Nanobody variants against a DUF4304 domain-containing protein

The target is a DUF4304 domain-containing protein from the Patescibacteria group.

Target sequence: MSLTKKAKDQLIKALFGKASVPRGLFEISQYFKNYGVINFKYEKGENGEIIAISTNFRYGSIITSGTDKYQLDKNIKDAILTSFDIPSSFAKEASIQKIGDKKGKYALA

Starting nanobody: QLQLVESGGGLVQAGGSMRLSCAASRNVSGYYMGWHRQAPGKQRELVAKIAGKNALFADSVKGRFTISRDNTKNTVYLQMNSLKVEDTAVYYCAAKYLGSTERYWGQGTQVTVSS

Modelled complex:
Amino acid sequence: MSLTKKAKDQLIKALFGKASVPRGLFEISQYFKNYGVINFKYEKGENGEIIAISTNFRYGSIITSGTDKYQLDKNIKDAILTSFDIPSSFAKEASIQKIGDKKGKYALA
Amino acid sequence: QLQLVESGGGLVQAGGSMRLSCAASRNVSGYYMGWHRQAPGKQRELVAKIAGKNALFADSVKGRFTISRDNTKNTVYLQMNSLKVEDTAVYYCAAKYLGSTERYWGQGTQVTVSS
Repeated sequence: MSLTKKAKDQLIKALFGKASVPRGLFEISQYFKNYGVINFKYEKGENGEIIAISTNFRYGSIITSGTDKYQLDKNIKDAILTSFDIPSSFAKEASIQKIGDKKGKYALA
Repeated sequence: QLQLVESGGGLVQAGGSMRLSCAASRNVSGYYMGWHRQAPGKQRELVAKIAGKNALFADSVKGRFTISRDNTKNTVYLQMNSLKVEDTAVYYCAAKYLGSTERYWGQGTQVTVSS
């Protein structure tokens, strides 16, 4: 995204309000533009939970878990937000989506 | 004010294990908690952070370190296994409230890994 600083600040303010918008929203957008999707592998936990571990995240290894597919999907999105210091209240603005049903791939919508 | 107190550091042989603890002075359930380290002559770096069920680890410690928290004791733990000489550093506990610019630090605990 190649906006002037002034135009970028105006767009962010219009979409998210004042200067309290997390810097991580810009950083996550740049990350996916530069590096593509984030992949996860799944493992069975000791208590029967599903553990998700990122396999290609450039800033480290993201780990989370869930008791079923729905909870795991939500928790993976939250874990990606955590990695960029984005509060869960900005999940809609970040717009992280699972790509396909089975692959454990996540990108911006 | 939130105060963080680290414990559990010391001298350990390479290949060994050590568990660090960080006790918070009050409830931290709404905070990102984590560990950073600073080796001599290097900048402080993230080791691990935890929020709820979510964790992020530096690649240098992946598979060797785990992070956990006990909210009933306001305590976060760093379990360090398969320690290497390059893990030698001062380890700092950190806490950051979501949406805040302010990060709280402990005073640090020395971990020395001998070969």

All structures and changes in binding described here are predicted by computation rather than measured.

The first variant carries N54I in CDR2 (numbering is sequential along each chain), and it ranks worse than the starting design, the initial baseline. Nanobody Asn54 hydrogen-bonds to target Thr64, on a strand, and rests against Ala79, on a helix. Isoleucine is branched close to the backbone and has no polar group, either of which could matter, but the variant's placement is too uncertain to tell.

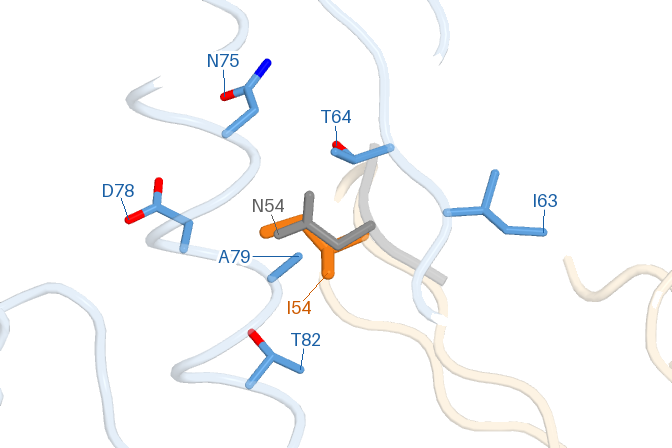
N54I near target Thr64 and Ala79, with the old side chain in gray, the new one in orange and target residues in blue. Only one of the repeated predictions is pictured each time, with dashes for its possible hydrogen bonds; the text counts only contacts that most of the models share.

With L98P, in CDR3, the modelled interface improves. Leucine and proline both lie against target Pro87, so the contacts do not explain the gain. Proline restricts backbone rotation and may help hold the loop in a suitable shape. This variant becomes the baseline.

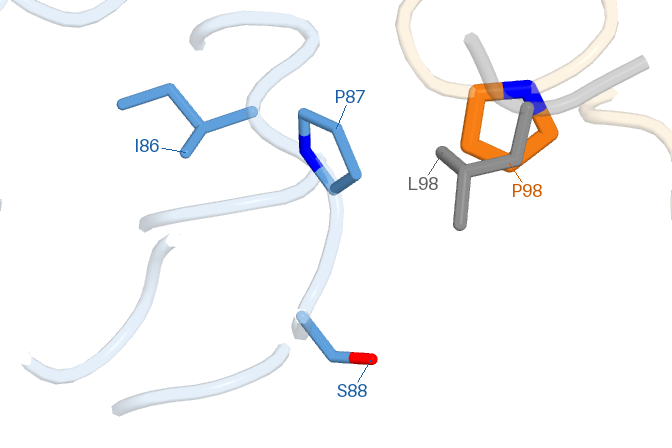
L98P beside target Ile86, Pro87 and Ser88.

The neighboring mutation G99S leaves predicted binding essentially unchanged. Nanobody Gly99 grazes target Asp85 and Pro87, whereas serine grazes Ala19. A salt bridge from nanobody Lys96 to target Asp85 disappears at little apparent net cost. Glycine stays.

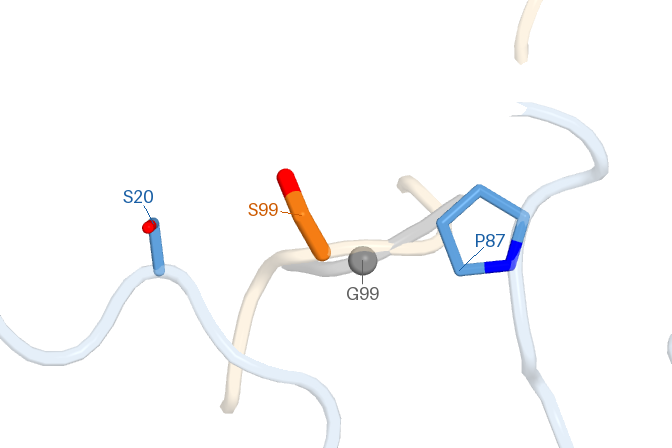
G99S with target Ser20 and Pro87.

K49N, in CDR2, is predicted to impair binding severely. In the baseline, Lys49 donates a hydrogen bond to the backbone of target Thr82, in the helix. Asparagine can also donate hydrogen bonds but may be too short to reach, although the variant yields no reliable complex in which to check this.

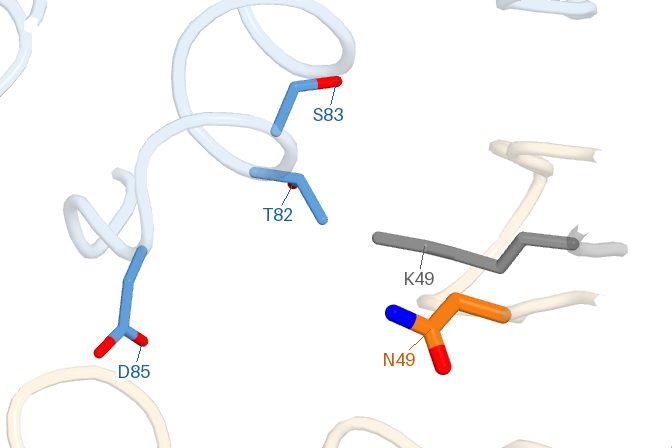
K49N near target Thr82, Ser83 and Asp85.

K49F, at the same position, ranks far worse than the baseline. Its position on the target is uncertain, and a phenyl ring cannot reproduce the bond to Thr82. Since neither a short polar group nor hydrophobic bulk will do, the site probably favors lysine's combination of reach and a charged tip.

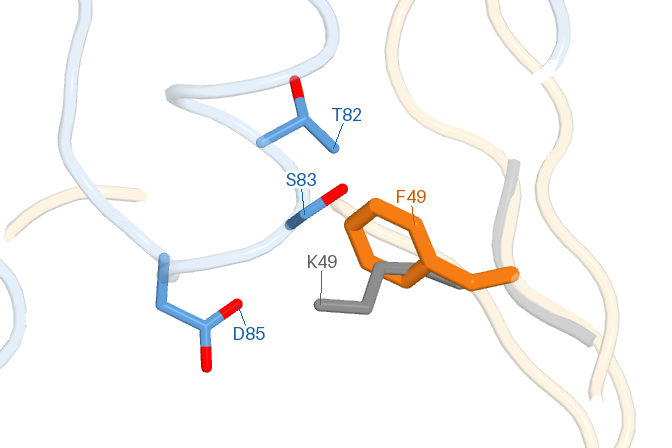
K49F, laid onto the earlier design's pose, with target Thr82, Ser83 and Asp85.

With L56I, also in CDR2, predicted binding is greatly reduced. Nanobody Leu56 nestles among target Phe57, Gly60, Ser61, Ile62 and Ser83, where loop, strand and helix meet. The variant has no dependable binding geometry. Isoleucine matches leucine in size but branches nearer the backbone, which suggests that shape matters here.

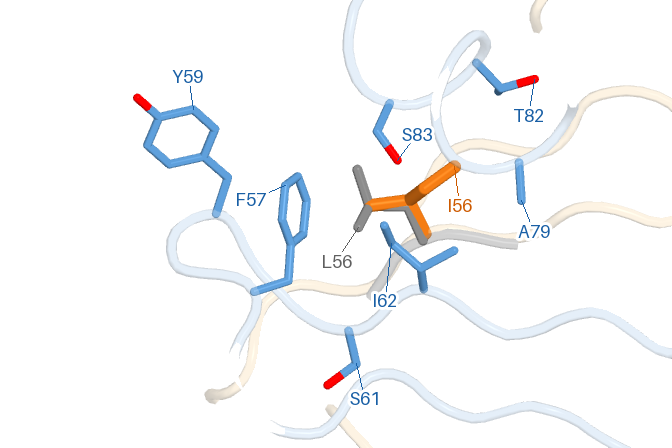
L56I among target Phe57, Ser61, Ile62 and Ser83.

A55M, one position earlier, is predicted to improve binding. Nanobody Ala55 pairs with the target strand through a main-chain hydrogen bond to Ile63. Methionine keeps that bond and also lays its side chain against Ile63, and this added hydrophobic contact is the likely benefit. The mutation joins L98P in the baseline.

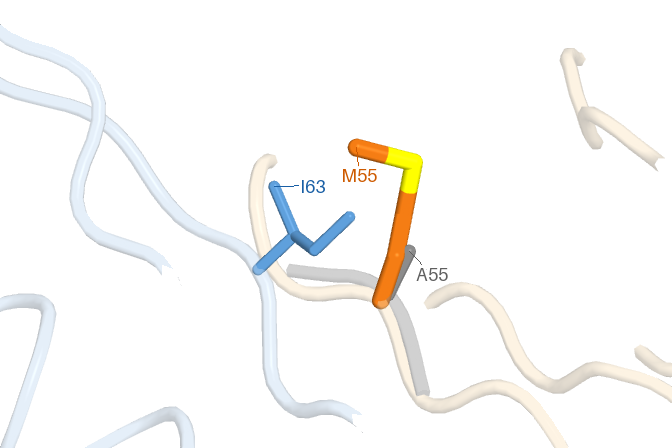
A55M beside target Ile63.

L56I is tried again, now alongside Met55, and the modelled interface deteriorates. This time the contacts can be read: isoleucine meets target Thr82 and Ser83 but gives up leucine's packing with Phe57, Gly60, Ser61 and Ile62. It seems unable to span the space from helix to strand as leucine does.

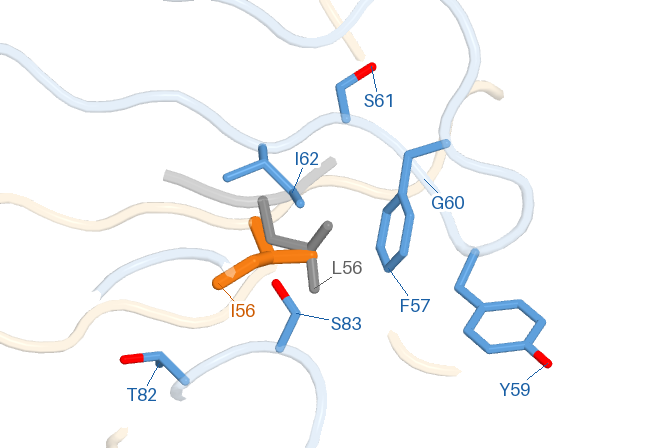
L56I with target Phe57, Ile62, Thr82 and Ser83.

The next variant combines A51S and L56H in CDR2 and ranks far worse. Nanobody Ala51 only brushes target Thr82, while Leu56 is closely surrounded, and neither replacement can be located with confidence. A polar ring in leucine's place is the likelier cause, but the two effects cannot be separated. Neither mutation is kept.

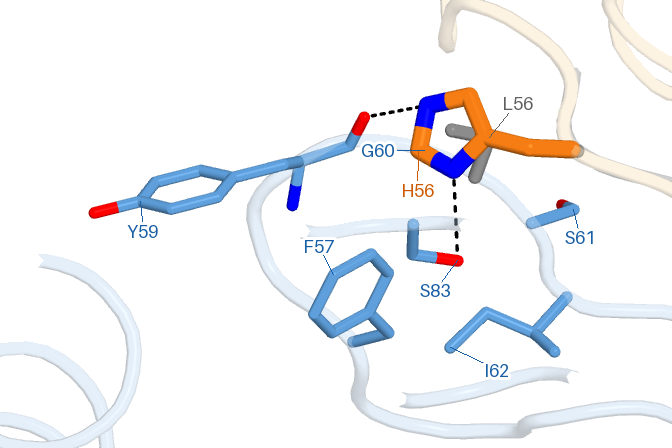
L56H among target Phe57, Gly60, Ser61, Ile62 and Ser83.

With N54A, predicted binding is improved. Alanine gives up asparagine's hydrogen bond to target Thr64 and sits against Thr82 as well as Ala79, while the backbone of nanobody Lys53 now bonds to Thr64. A methyl group plausibly fits the helix surface better, and the threonine still has a polar partner. Ala54 is carried forward.

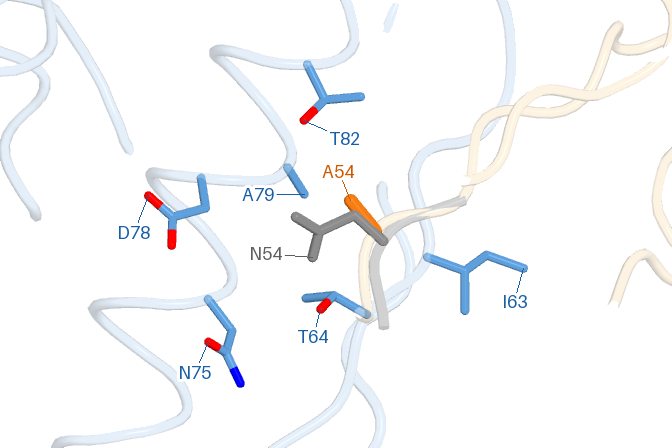
N54A near target Thr64, Ala79 and Thr82.

M55L ranks worse than this new baseline. Like methionine, leucine makes the main-chain bond to target Ile63 and leans on that residue, so no missing contact accounts for the result. The longer, unbranched methionine may adapt better to the isoleucine's surface, and it is retained.

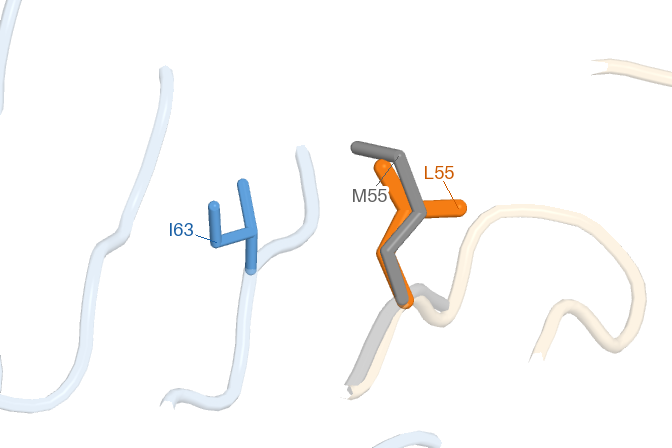
M55L beside target Ile63.

R103G, in CDR3, makes little difference to predicted binding. Nanobody Arg103 forms a salt bridge with target Asp85, whereas glycine has no consistent contact with the target. That ion pair appears dispensable, as can happen when water competes for the charges. The baseline keeps arginine.

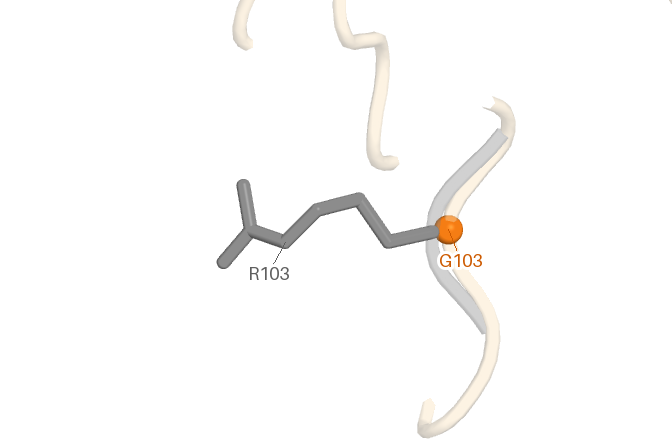
R103G, with the old binder laid onto the new pose and no target residue close enough to be drawn.

Y32Q, in CDR1, ranks about level with the baseline. Nanobody Tyr32 lies against target Thr82 and Asp85 and hydrogen-bonds to the backbone of Ile86, while glutamine only skims Thr82 and Asp85. The tyrosine apparently contributes less than its contacts would suggest. The mutation is not adopted.

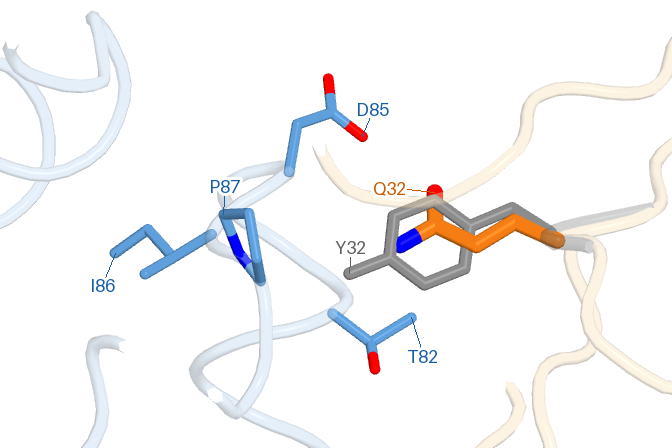
Y32Q near target Thr82, Asp85 and Ile86.

A54Y is predicted to impair binding. Tyrosine keeps alanine's contacts with target Ala79 and Thr82, reaches Ile62 and Ser83, and hydrogen-bonds to the latter. However, nanobody Lys49 loses its bond to target Thr82, and nanobody Leu56 and Asp59 part from target Ser83 and Gly60, respectively. The large ring seems to gain its own contacts by displacing others.

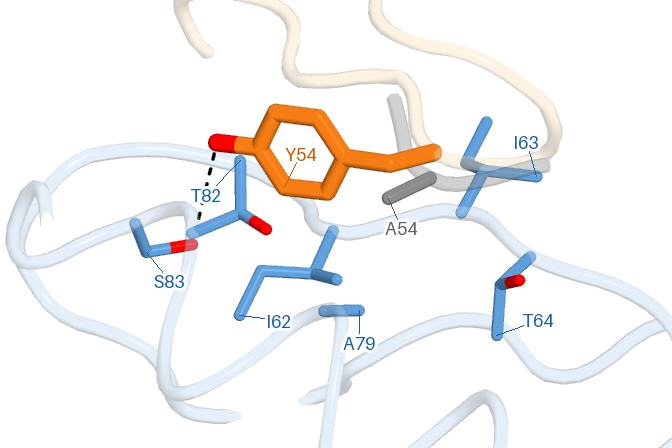
A54Y among target Ile62, Ala79, Thr82 and Ser83.

When Y32T in CDR1 and A51L in CDR2 are made together, the modelled interface improves. Threonine gives up the tyrosine's packing and hydrogen bond, retaining only a faint contact with target Thr82, which Leu51, like alanine before it, merely brushes. The new interactions appear in CDR3, where Lys96 settles against target Asp85 and Gly99 forms a main-chain hydrogen bond with it. The pair may let that loop seat more closely, though neither mutation can be credited alone. Both enter the baseline.

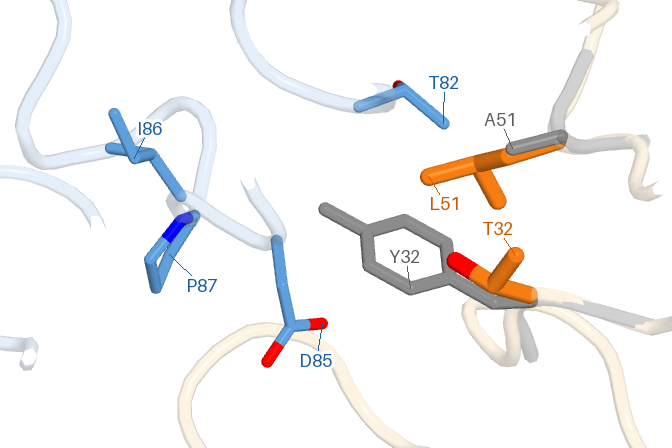
Y32T and A51L with target Thr82, Asp85, Ile86 and Pro87.

With P98R, predicted binding is reduced. Arginine still meets target Pro87, and nanobody Leu51 gains packing with target Thr82, but the main-chain bond between nanobody Gly99 and target Asp85 is lost. A long, charged residue may support this loop arrangement less well than proline.

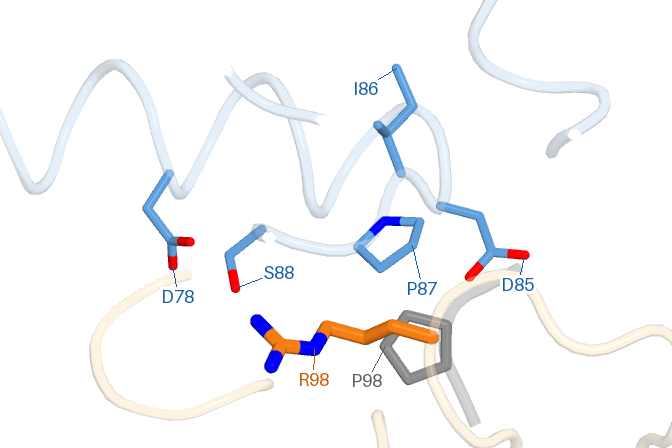
P98R near target Asp85, Ile86 and Pro87.

P98I leaves the ranking much as it was. Isoleucine extends the contact from target Pro87 to Asp85 and Ile86, and nanobody Leu51 comes against target Thr82. Meanwhile, nanobody Lys49 loses its bond to Thr82, and Leu56 its contact with target Ser83. The gains and losses may cancel, and proline stays.

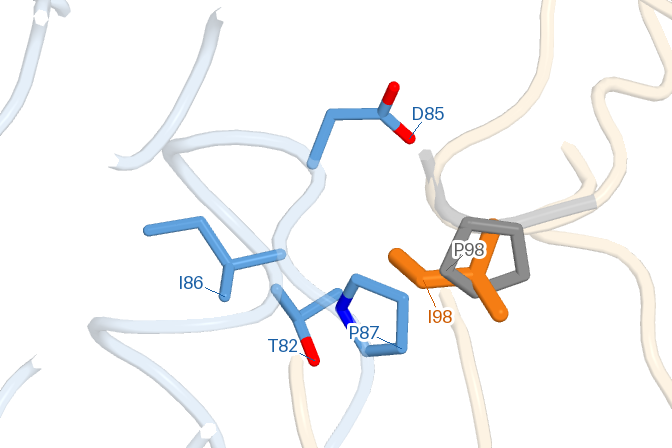
P98I with target Thr82, Asp85, Ile86 and Pro87.

Predicted binding is about the same after K53L, in CDR2. Both lysine and leucine bond to target Thr64 through their backbone, which probably explains why exchanging a charged side chain for a hydrophobic one matters so little. Lys53 remains in the baseline.

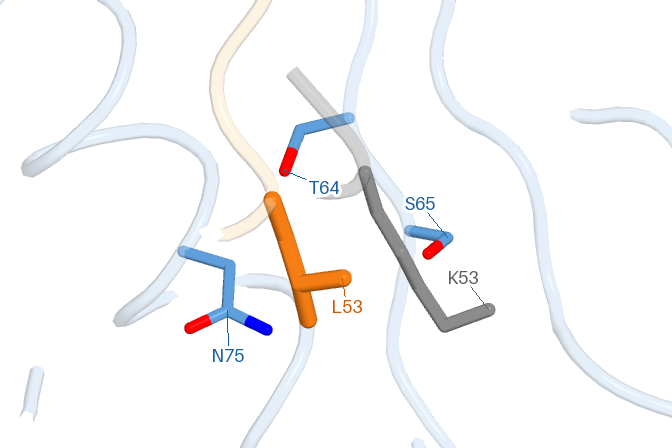
K53L near target Thr64, Ser65 and Asn75.

With A54V, the modelled interface deteriorates sharply. Valine adds target Asp78 to alanine's contacts with Ala79 and Thr82, but nanobody Gly99 loses its main-chain bond to target Asp85. Even modest branched bulk against the helix may shift the nanobody, a reading consistent with the results for isoleucine and tyrosine here.

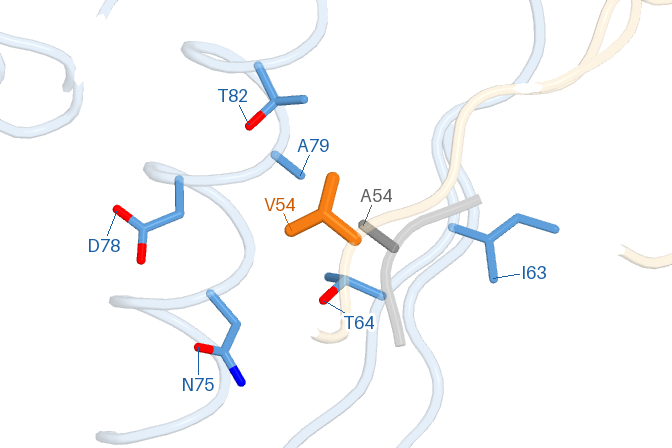
A54V beside target Asp78, Ala79 and Thr82.

The best design overall carries Y32T, A51L, N54A, A55M and L98P. It ranks far better than the starting nanobody, and its interface is predicted with confidence.

Final nanobody: QLQLVESGGGLVQAGGSMRLSCAASRNVSGYTMGWHRQAPGKQRELVAKILGKAMLFADSVKGRFTISRDNTKNTVYLQMNSLKVEDTAVYYCAAKYPGSTERYWGQGTQVTVSS

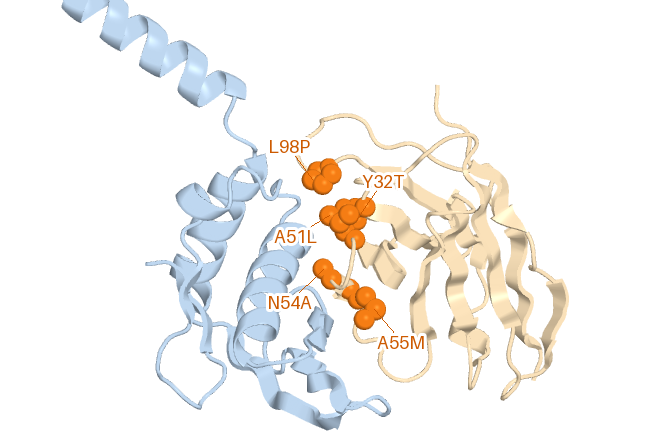
The whole final complex, with the target in pale blue, the nanobody in pale orange and side chains that differ from the start as orange spheres.

Against this target, the predictions favor a binder whose CDR2 runs along the strand from Ser61 to Thr64. Nanobody Lys53, Met55 and Phe57 bond through their backbones to target Thr64, Ile63 and Ser61, respectively, while framework Asp59 and Lys62 add contacts around target Gly60 and Ser61. The preferred nanobody side chains are lysine at 49 to reach the helix backbone, a small alanine at 54 against the helix, a flexible methionine at 55 over target Ile63, and leucine at 56 between strand and helix.

In CDR3, the favored arrangement places Lys96 and the Gly99 backbone on target Asp85, with proline at 98 against target Pro87; isoleucine serves about as well there. Threonine at 32 and leucine at 51 are favored as a pair, while positions 53 and 103 tolerate the replacements tried. The predictions argue against replacing Lys49 or Leu56, against leucine at 55, and against leucine or arginine at 98. They also disfavor branched or bulky residues at 54, where extra local contact can come at the expense of hydrogen bonds elsewhere in the interface.